# A nanobody interface with ribosomal protein L7

The starting design is a 125-residue nanobody modelled against 50S ribosomal protein L7 from Acholeplasmataceae, or possibly one domain of it. All structures and binding effects here are calculated, and only experiments could confirm them.

Target sequence: MKRLKDTCSPLNLGLAYRAKKLVHGTENSLTAIKSKQATLVIIAADASANTIKKITDKAQFYQIDYLIGFETKILSKAIGKSNIKVVSLLDEGFKKMFI

Starting nanobody: DVQLVESGGGLVQPGGSLRLSCAASGRPVSTGATGWFRQAPGKAREFVVAILPSGITLDAVSLEGRFTISRDNAKNTVYLQINSLRPEDTAVYYCASGGNSLTTVLGGQIGLDYWGQGTLVTVSS

A model of the two together, with the target as the first chain:
């Protein structure tokens, strides 16, 4: 059974972003899910019900792991952006830093 | 420590309805995500439905909306309402909850920290 790791930190999102192993935004994440390039999708806990449902339905269909956690402000700050409600990791190594 | 106890399982007829309860202790159910999972004989455990601290709910698309989750904060209990029961819904049903301050919602693969022992639902033919 996979668990959220105790060392789970939004700082690791910044590392993934600089390594070009993260895409952000709903549409980029849907693309990464559909192409099975996404290894983990992270959705802000304060995202709208529509956003959460849209992403999780696609992740379930394509069997991509997902996590609802952190707030929009924290996800956005971690990668130097604003109003980012969804990010997708493209690398198994970065996924393992979270789960 | 958080403890989860499922109840309400039993034998039901196809087309019927059943409500399962997940009584929690050790912390308020509203502080983390709570989900229902099920495991049919010979099959892997699968995600059914979850409720976030915010009250937003998620369900497995394959279950076609027949499963509804709700939460009663005063009783510290989460419920699973199962409607239009089918023989393939026969399974042991588990509730599970996240264990840290981050909201973790798990779609089928991500472990929640606390799990109940399960309650058996049998749908007769």
């Amino acid at each position: 059974m996979k668990r959220l790791k105790d060392t789970c930190s939004p700082l690791n999102l910044g590392l993934a972003y600089r390594a070009k192993k993260l895409v952000h935004g709903t549409e980029n994440s849907l693309t990464a899910i559909k192409s099975k390039q996404a290894t983990l999708v992270i959705i802000a806990a304060d995202a709208s019900a529509n956003t959460i449902k849209k992403i999780t339905d696609k992740a379930q269909f394509y069997q991509i792991d997902y996590l609802i956690g952190f707030e929009t402000k924290i996800l956005s700050k971690a990668i130097g952006k604003s109003n980012i409600k969804v990010v997708s990791l493209l690398d198994e190594g970065f996924k393992k830093m979270f789960i | 420590d958080v403890q989860l106890v499922e109840s309400g399982g039993g034998l039901v007829q196809p087309g019927g309805s059943l409500r399962l309860s997940c009584a929690a202790s050790g912390r308020p159910v509203s502080t983390g995500a709570t989900g229902w999972f099920r495991q049919a004989p010979g099959k892997a455990r699968e995600f059914v439905v979850a409720i976030l601290p915010s009250g937003i709910t998620l369900d497995a698309v394959s279950l076609e909306g027949r499963f509804t989750i709700s939460r009663d904060n005063a009783k510290n209990t989460v419920y699973l309402q199962i409607n239009s029961l089918r023989p393939e819904d026969t399974a042991v049903y588990y509730c599970a909850s996240g264990g840290n301050s981050l909201t973790t919602v798990l779609g089928g693969q991500i472990g929640l920290d606390y799990w109940g022992q399960g309650t058996l639902v049998t749908v007769s033919s």

Residues are numbered sequentially along each chain, without an antibody numbering scheme, and every mutation is in the binder.

The binder's CDR2 region lies against a largely helical surface. Its L52 and I56 rest on the target's I68 and A49 respectively, and its D59 forms a salt bridge with the target's K53. Framework V61 touches the target's D57, and both D59 and V61 make backbone hydrogen bonds to the target's Q60.

CDR3 reaches toward the target's chain ends and a nearby strand. Its L102 packs against the target's L4 and F70, T104 against the target's L4 and L67, and I110 against the target's I99. Binder D113 pairs with the target's R3, while framework W115 covers the target's M1.

## CDR3 and the target's strand

The first mutant changes G to L at position 99, in CDR3, and predicted binding is essentially unchanged. Neither residue makes lasting contact with the target, so the added hydrophobic surface has no evident partner. Binder T104 also loses touch with the target's L67. The starting design is retained.

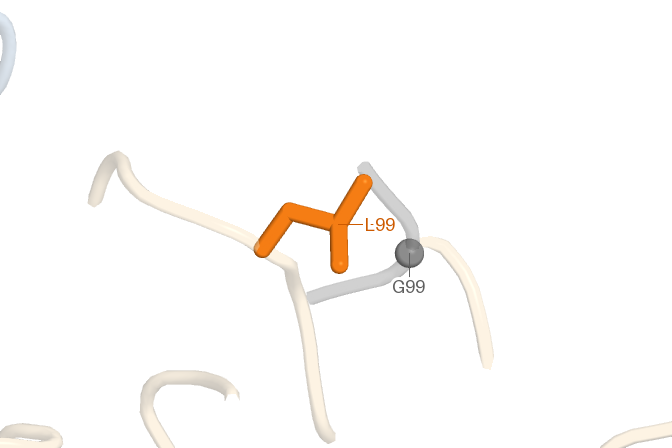
G to L at position 99, with the old binder overlaid on the new pose, the old side chain gray and the new one orange; target residues, blue in these close-ups, are too distant to appear. In every panel, a dashed line is a polar contact in that particular model; some don't hold up in repeat predictions, and the text doesn't count them.

Changing T to I at position 104, in the middle of CDR3, is expected to enhance affinity. Threonine lay against the target's L4 and L67, whereas isoleucine packs on the target's Y66 and forms a main-chain hydrogen bond with it. Isoleucine keeps threonine's branched shape but is larger and has no hydroxyl, which plausibly suits this nonpolar surface. This becomes the best design so far.

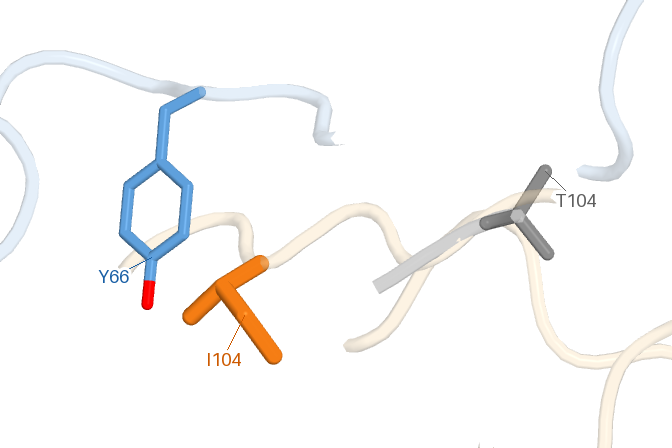
T to I at position 104 beside the target's Y66, with the old binder overlaid on the new pose.

The next mutant combines I to N at position 56, in CDR2, with I to S at position 104, and it comes out behind in the prediction. Asparagine still rests on the target's A49, but serine gives up both the packing and the hydrogen bond at the target's Y66 and only grazes its I68. Both mutations make a nonpolar contact polar, and their effects cannot be separated here. Neither is kept.

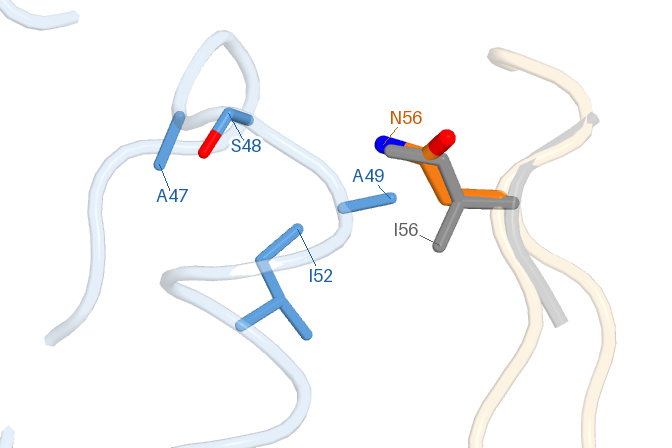
I to N at position 56, near the target's A47, S48, A49 and I52.

With G to L at position 111, farther along CDR3, predicted binding is improved. Glycine made a main-chain hydrogen bond with the target's K2, and leucine instead packs against that residue, whose side chain is hydrocarbon for most of its length. Elsewhere, binder T103 gains a main-chain hydrogen bond with the target's I68, and binder I56 and L58 settle on the target's I52 and T56, although V61 leaves the target's D57.

The benefit may therefore come from a wider reseating of the binder. In this pose, binder I104 lies on the target's L4 and L67, and V105 pairs with the target's Y66. The best design so far now carries I104 and L111.

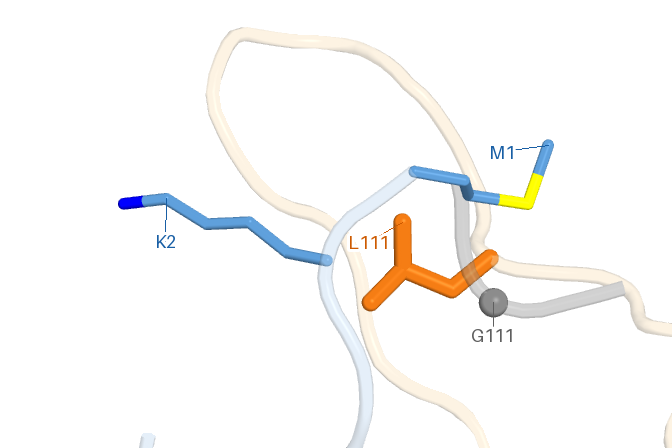
G to L at position 111 near the target's M1 and K2, with the old binder overlaid on the new pose.

Made alone on this design, I to S at position 104 is predicted to destabilize the complex severely. Isoleucine packed against the target's L4 and L67, but with serine the binder finds no reliable placement at all. A small polar side chain probably cannot cover this hydrophobic patch. Isoleucine stays.

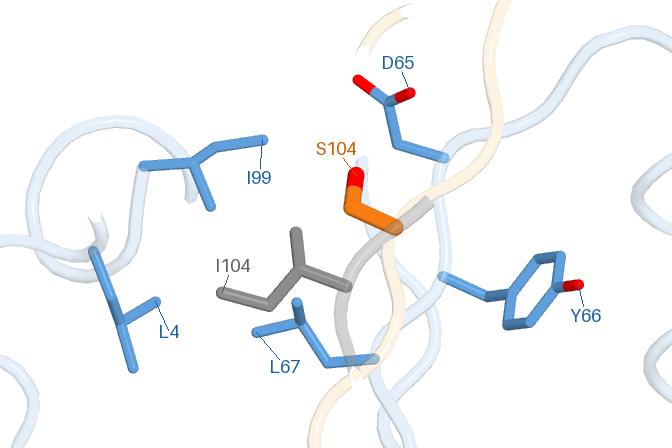
I to S at position 104, with the target's L4, D65, Y66, L67 and I99.

## The flanks of CDR3 and the CDR2 contact

A mutation of L to F at position 112, near the end of CDR3, greatly reduces predicted binding. Leucine only brushes the target's M1, and phenylalanine only brushes its R3. Such faint contacts do not explain the loss, and the mutant is set aside.

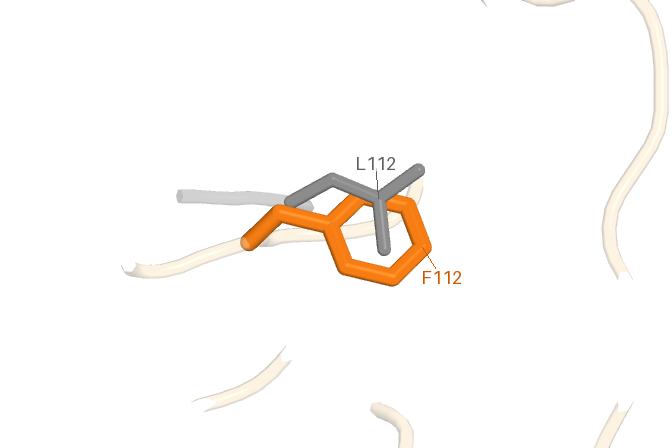
L to F at position 112, with no target residue near enough to draw.

Replacing L with S at position 106, in CDR3, leaves expected affinity about the same. Leucine packed against the target's K2, D65 and I99. Serine instead hydrogen-bonds to that D65, while binder I104 picks up contact with the target's I99. These gains may offset the lost packing at a site with both charged and nonpolar neighbors. The mutation is not adopted.

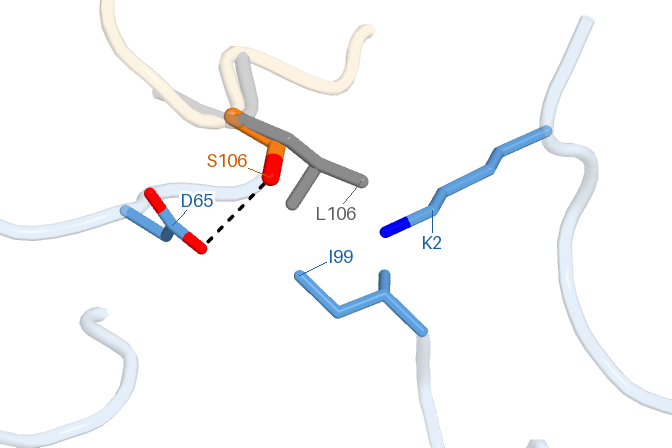
L to S at position 106, among the target's K2, D65 and I99.

In CDR2, I to L at position 56 comes out roughly level in the prediction. Both isomers pack on the target's helical A49 and I52, which suggests that this surface is indifferent to where the side chain branches. The design keeps isoleucine.

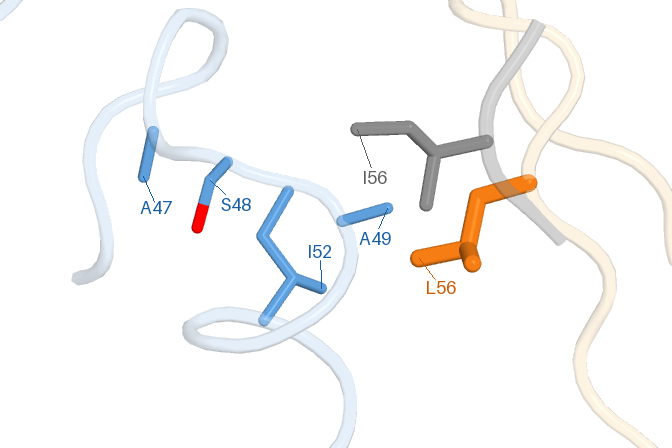
I to L at position 56, beside the target's A47, S48, A49 and I52.

For L to Y at position 112, the prediction is a large drop in affinity. Leucine's light touch on the target's M1 becomes an equally light one on M1 and K2. Farther away, binder I56, L58 and L102 lose their packing on the target's I52, T56 and L4 respectively. The ring may disturb how the whole binder sits, and it is not kept.

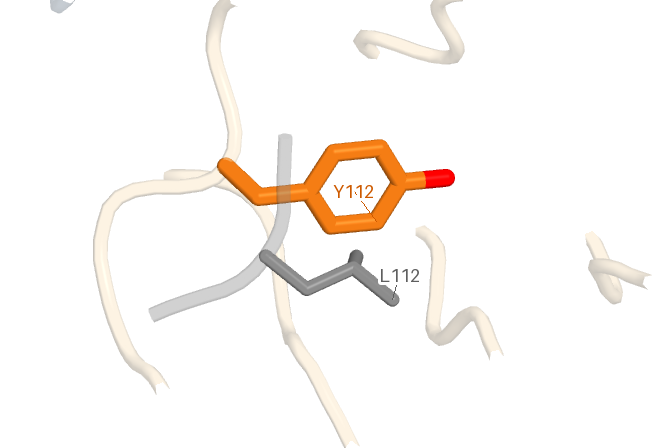
L to Y at position 112, with no target residue within drawing range.

The mutant with L to I at position 112 falls far behind in the prediction. Isoleucine just skims the target's M1 and K2. Binder L111 gains packing on the target's R3, while L58 leaves the target's T56. Since even an isomer is costly, size alone is not the explanation. Leucine's particular shape may support the fold of CDR3, though the target contacts cannot show this. Leucine is retained.

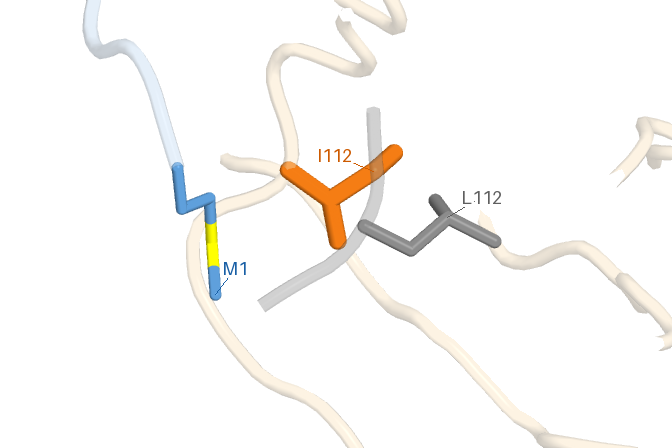
L to I at position 112, near the target's M1.

Pairing V to I at position 105 with L to F at position 112, both in CDR3, is expected to reduce affinity sharply. Isoleucine preserves valine's packing and main-chain hydrogen bond at the target's Y66. Phenylalanine hardly reaches the target's M1, and binder L111 gains contact with the target's R3. The phenylalanine alone was enough for a large predicted loss, so the effect of I105 remains unknown. Both are dropped.

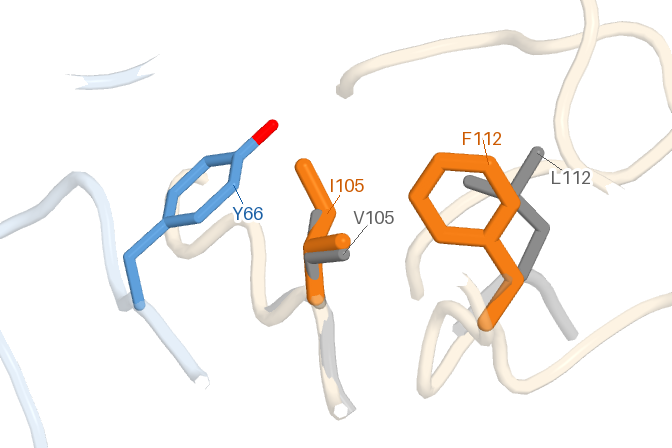
V to I at position 105 and L to F at position 112, with the target's Y66.

## The front and middle of CDR3

With I to Y at position 104, predicted binding is virtually unchanged. Tyrosine retains the packing on the target's L4 and L67, extends to its I99 and hydrogen-bonds to the backbone of its F98. Binder L106, however, loses contact with the target's K2. The site seems to have room for a ring, but the extra contacts bring no net gain, and isoleucine remains.

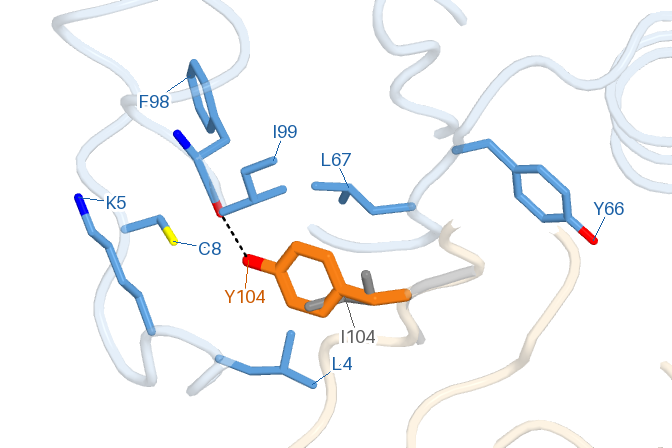
I to Y at position 104, with target residues including L4, L67, F98 and I99.

A change of S to I at position 101 is predicted to destabilize the complex. Both residues make only glancing contact with the target's I68, so the contacts give no clear cause. A branched side chain may fit this part of the loop less well. Serine is kept.

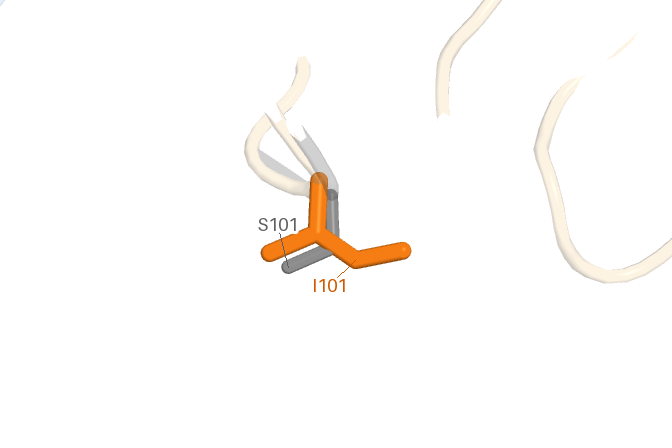
S to I at position 101, with no target residue close enough to show.

Together, G to L at position 99 and L to I at position 106 come out ahead in the prediction. Binder L99 now grazes the target's M1, where glycine had no regular contact. I106 keeps the packing on the target's D65 and I99 but releases its K2. Binder T103 gains packing on the target's I68, I104 moves from the target's L67 toward its R3 and I99, and L102 leaves the target's G69.

The loop appears to settle differently. L99 alone was neutral in the starting design, but neither mutation is tested alone on this background, so the credit belongs to the pair. Both join I104 and L111 in the best design so far.

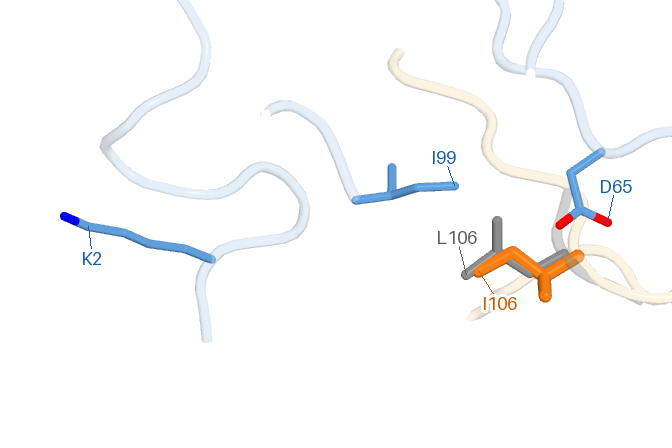
L to I at position 106, among the target's K2, D65 and I99.

Mutating G to L at position 98, at the base of CDR3, brings a steep fall in predicted binding. Neither residue holds a contact with the target. Binder T57 loses its backbone hydrogen bond to the target's K53, and T103 and I104 lose packing on the target's I68 and R3. New contacts of binder L102, I104 and L111 with the target's G69, L67 and K2 evidently do not compensate. The loop may need glycine's small size or backbone freedom here, and glycine stays.

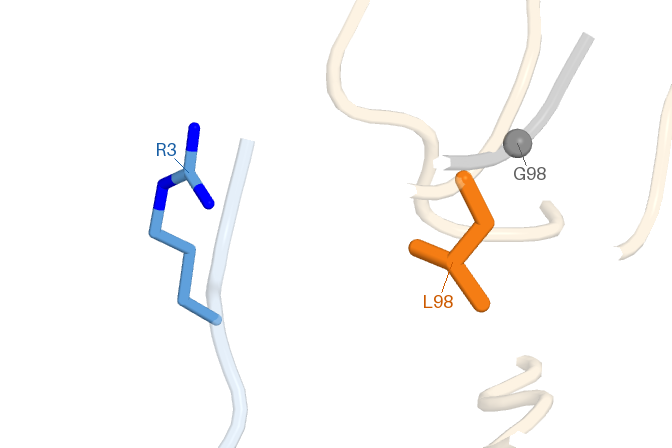
G to L at position 98, near the target's R3.

When I to M at position 56 is combined with L to Y at position 102, predicted binding is reduced. Methionine adds the target's K53 to the contacts with A49 and I52, and tyrosine adds the target's G69 to that with L4. Binder I104 regains the target's L67, but T57 loses its hydrogen bond to the target's K53 and T103 its packing on the target's I68. The longer side chains may displace their neighbors, though neither can be singled out. The pair is not carried forward.

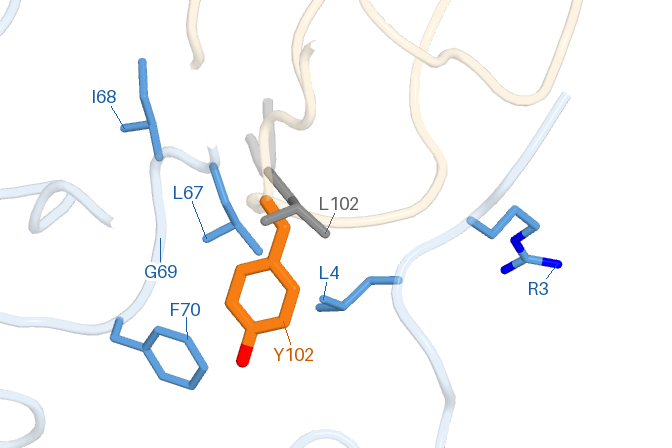
L to Y at position 102, with target residues including L4, I68, G69 and F70.

On its own, L to F at position 102 makes little difference to expected affinity. Leucine touched the target's L4, and the ring also reaches its L67, G69 and F70. Binder L58 and I104 gain packing on the target's I68 and L67, but T103 loses its packing on that I68 and D113 its salt bridge with the target's R3. Gains and losses seem to cancel, and leucine is retained.

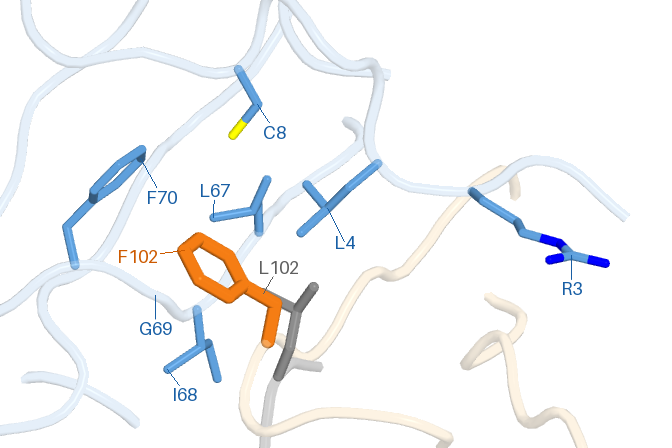
L to F at position 102, with target residues including L4, L67, G69 and F70.

The combination of I to T at position 104 and I to R at position 106 is expected to reduce affinity. Threonine keeps contact with the target's I99 but loses its R3. Arginine still packs on the target's D65 and I99 and adds a hydrogen bond to the latter's backbone, without forming a salt bridge. Binder L52 and L102 gain the target's I68 and G69, while T103 loses packing on that I68. The result fits the earlier preference for isoleucine over threonine, but arginine may contribute too. Neither is adopted.

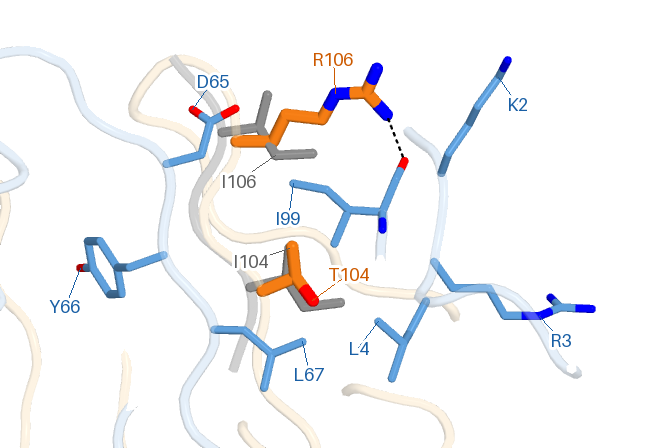
I to T at position 104 and I to R at position 106, with target residues including R3, D65 and I99.

## The whole complex

The best design overall carries L99, I104, I106 and L111. It comes out far ahead of the start in the prediction, and its interface is modelled with confidence.

Final nanobody: DVQLVESGGGLVQPGGSLRLSCAASGRPVSTGATGWFRQAPGKAREFVVAILPSGITLDAVSLEGRFTISRDNAKNTVYLQINSLRPEDTAVYYCASGLNSLTIVIGGQILLDYWGQGTLVTVSS

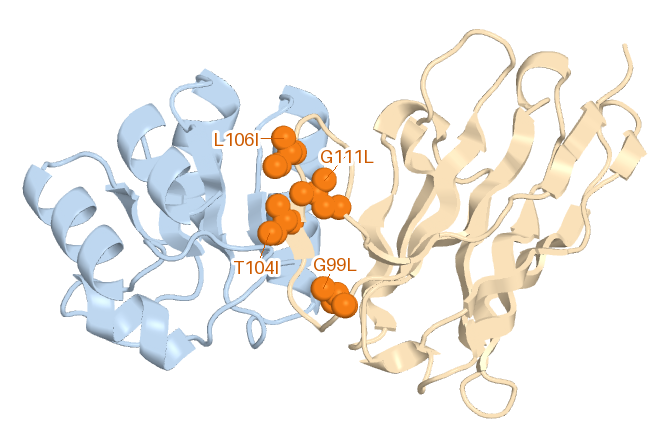
The final complex, with the target pale blue, the binder pale orange and the side chains that differ from the start shown as orange spheres.

## What the target wants from a binder

The predictions favor a CDR3 that lies along the target's strand. Binder T103 and V105 pair their main chains with the target's I68 and Y66 and pack against them, and G107 adds a backbone hydrogen bond to the target's D65. Toward the target's N-terminus, binder L111 makes a backbone hydrogen bond to R3, and D113 supplies the opposite charge. Leucine is preferred to glycine at position 111.

Position 104, facing the target's R3 and I99 in the final pose, favors a substantial, mostly nonpolar side chain. Isoleucine and tyrosine serve about equally, threonine less well and serine poorly. Position 102 accepts leucine or phenylalanine against the target's L4. Position 106 tolerates serine as well as leucine, and isoleucine there is favored in combination with L99.

On the helical side, position 56 takes isoleucine or leucine against the target's A49 and I52. Binder T57 hydrogen-bonds to the target's K53, while L58 and V61 rest on the target's T56 and Q60.

The predictions argue against small polar residues at position 104, isoleucine at 101, leucine in place of G98, and phenylalanine, tyrosine or isoleucine in place of L112. Positions 98, 101 and 112 have little or no contact with the target, which suggests that preserving the shape of CDR3 matters alongside the contacts it makes.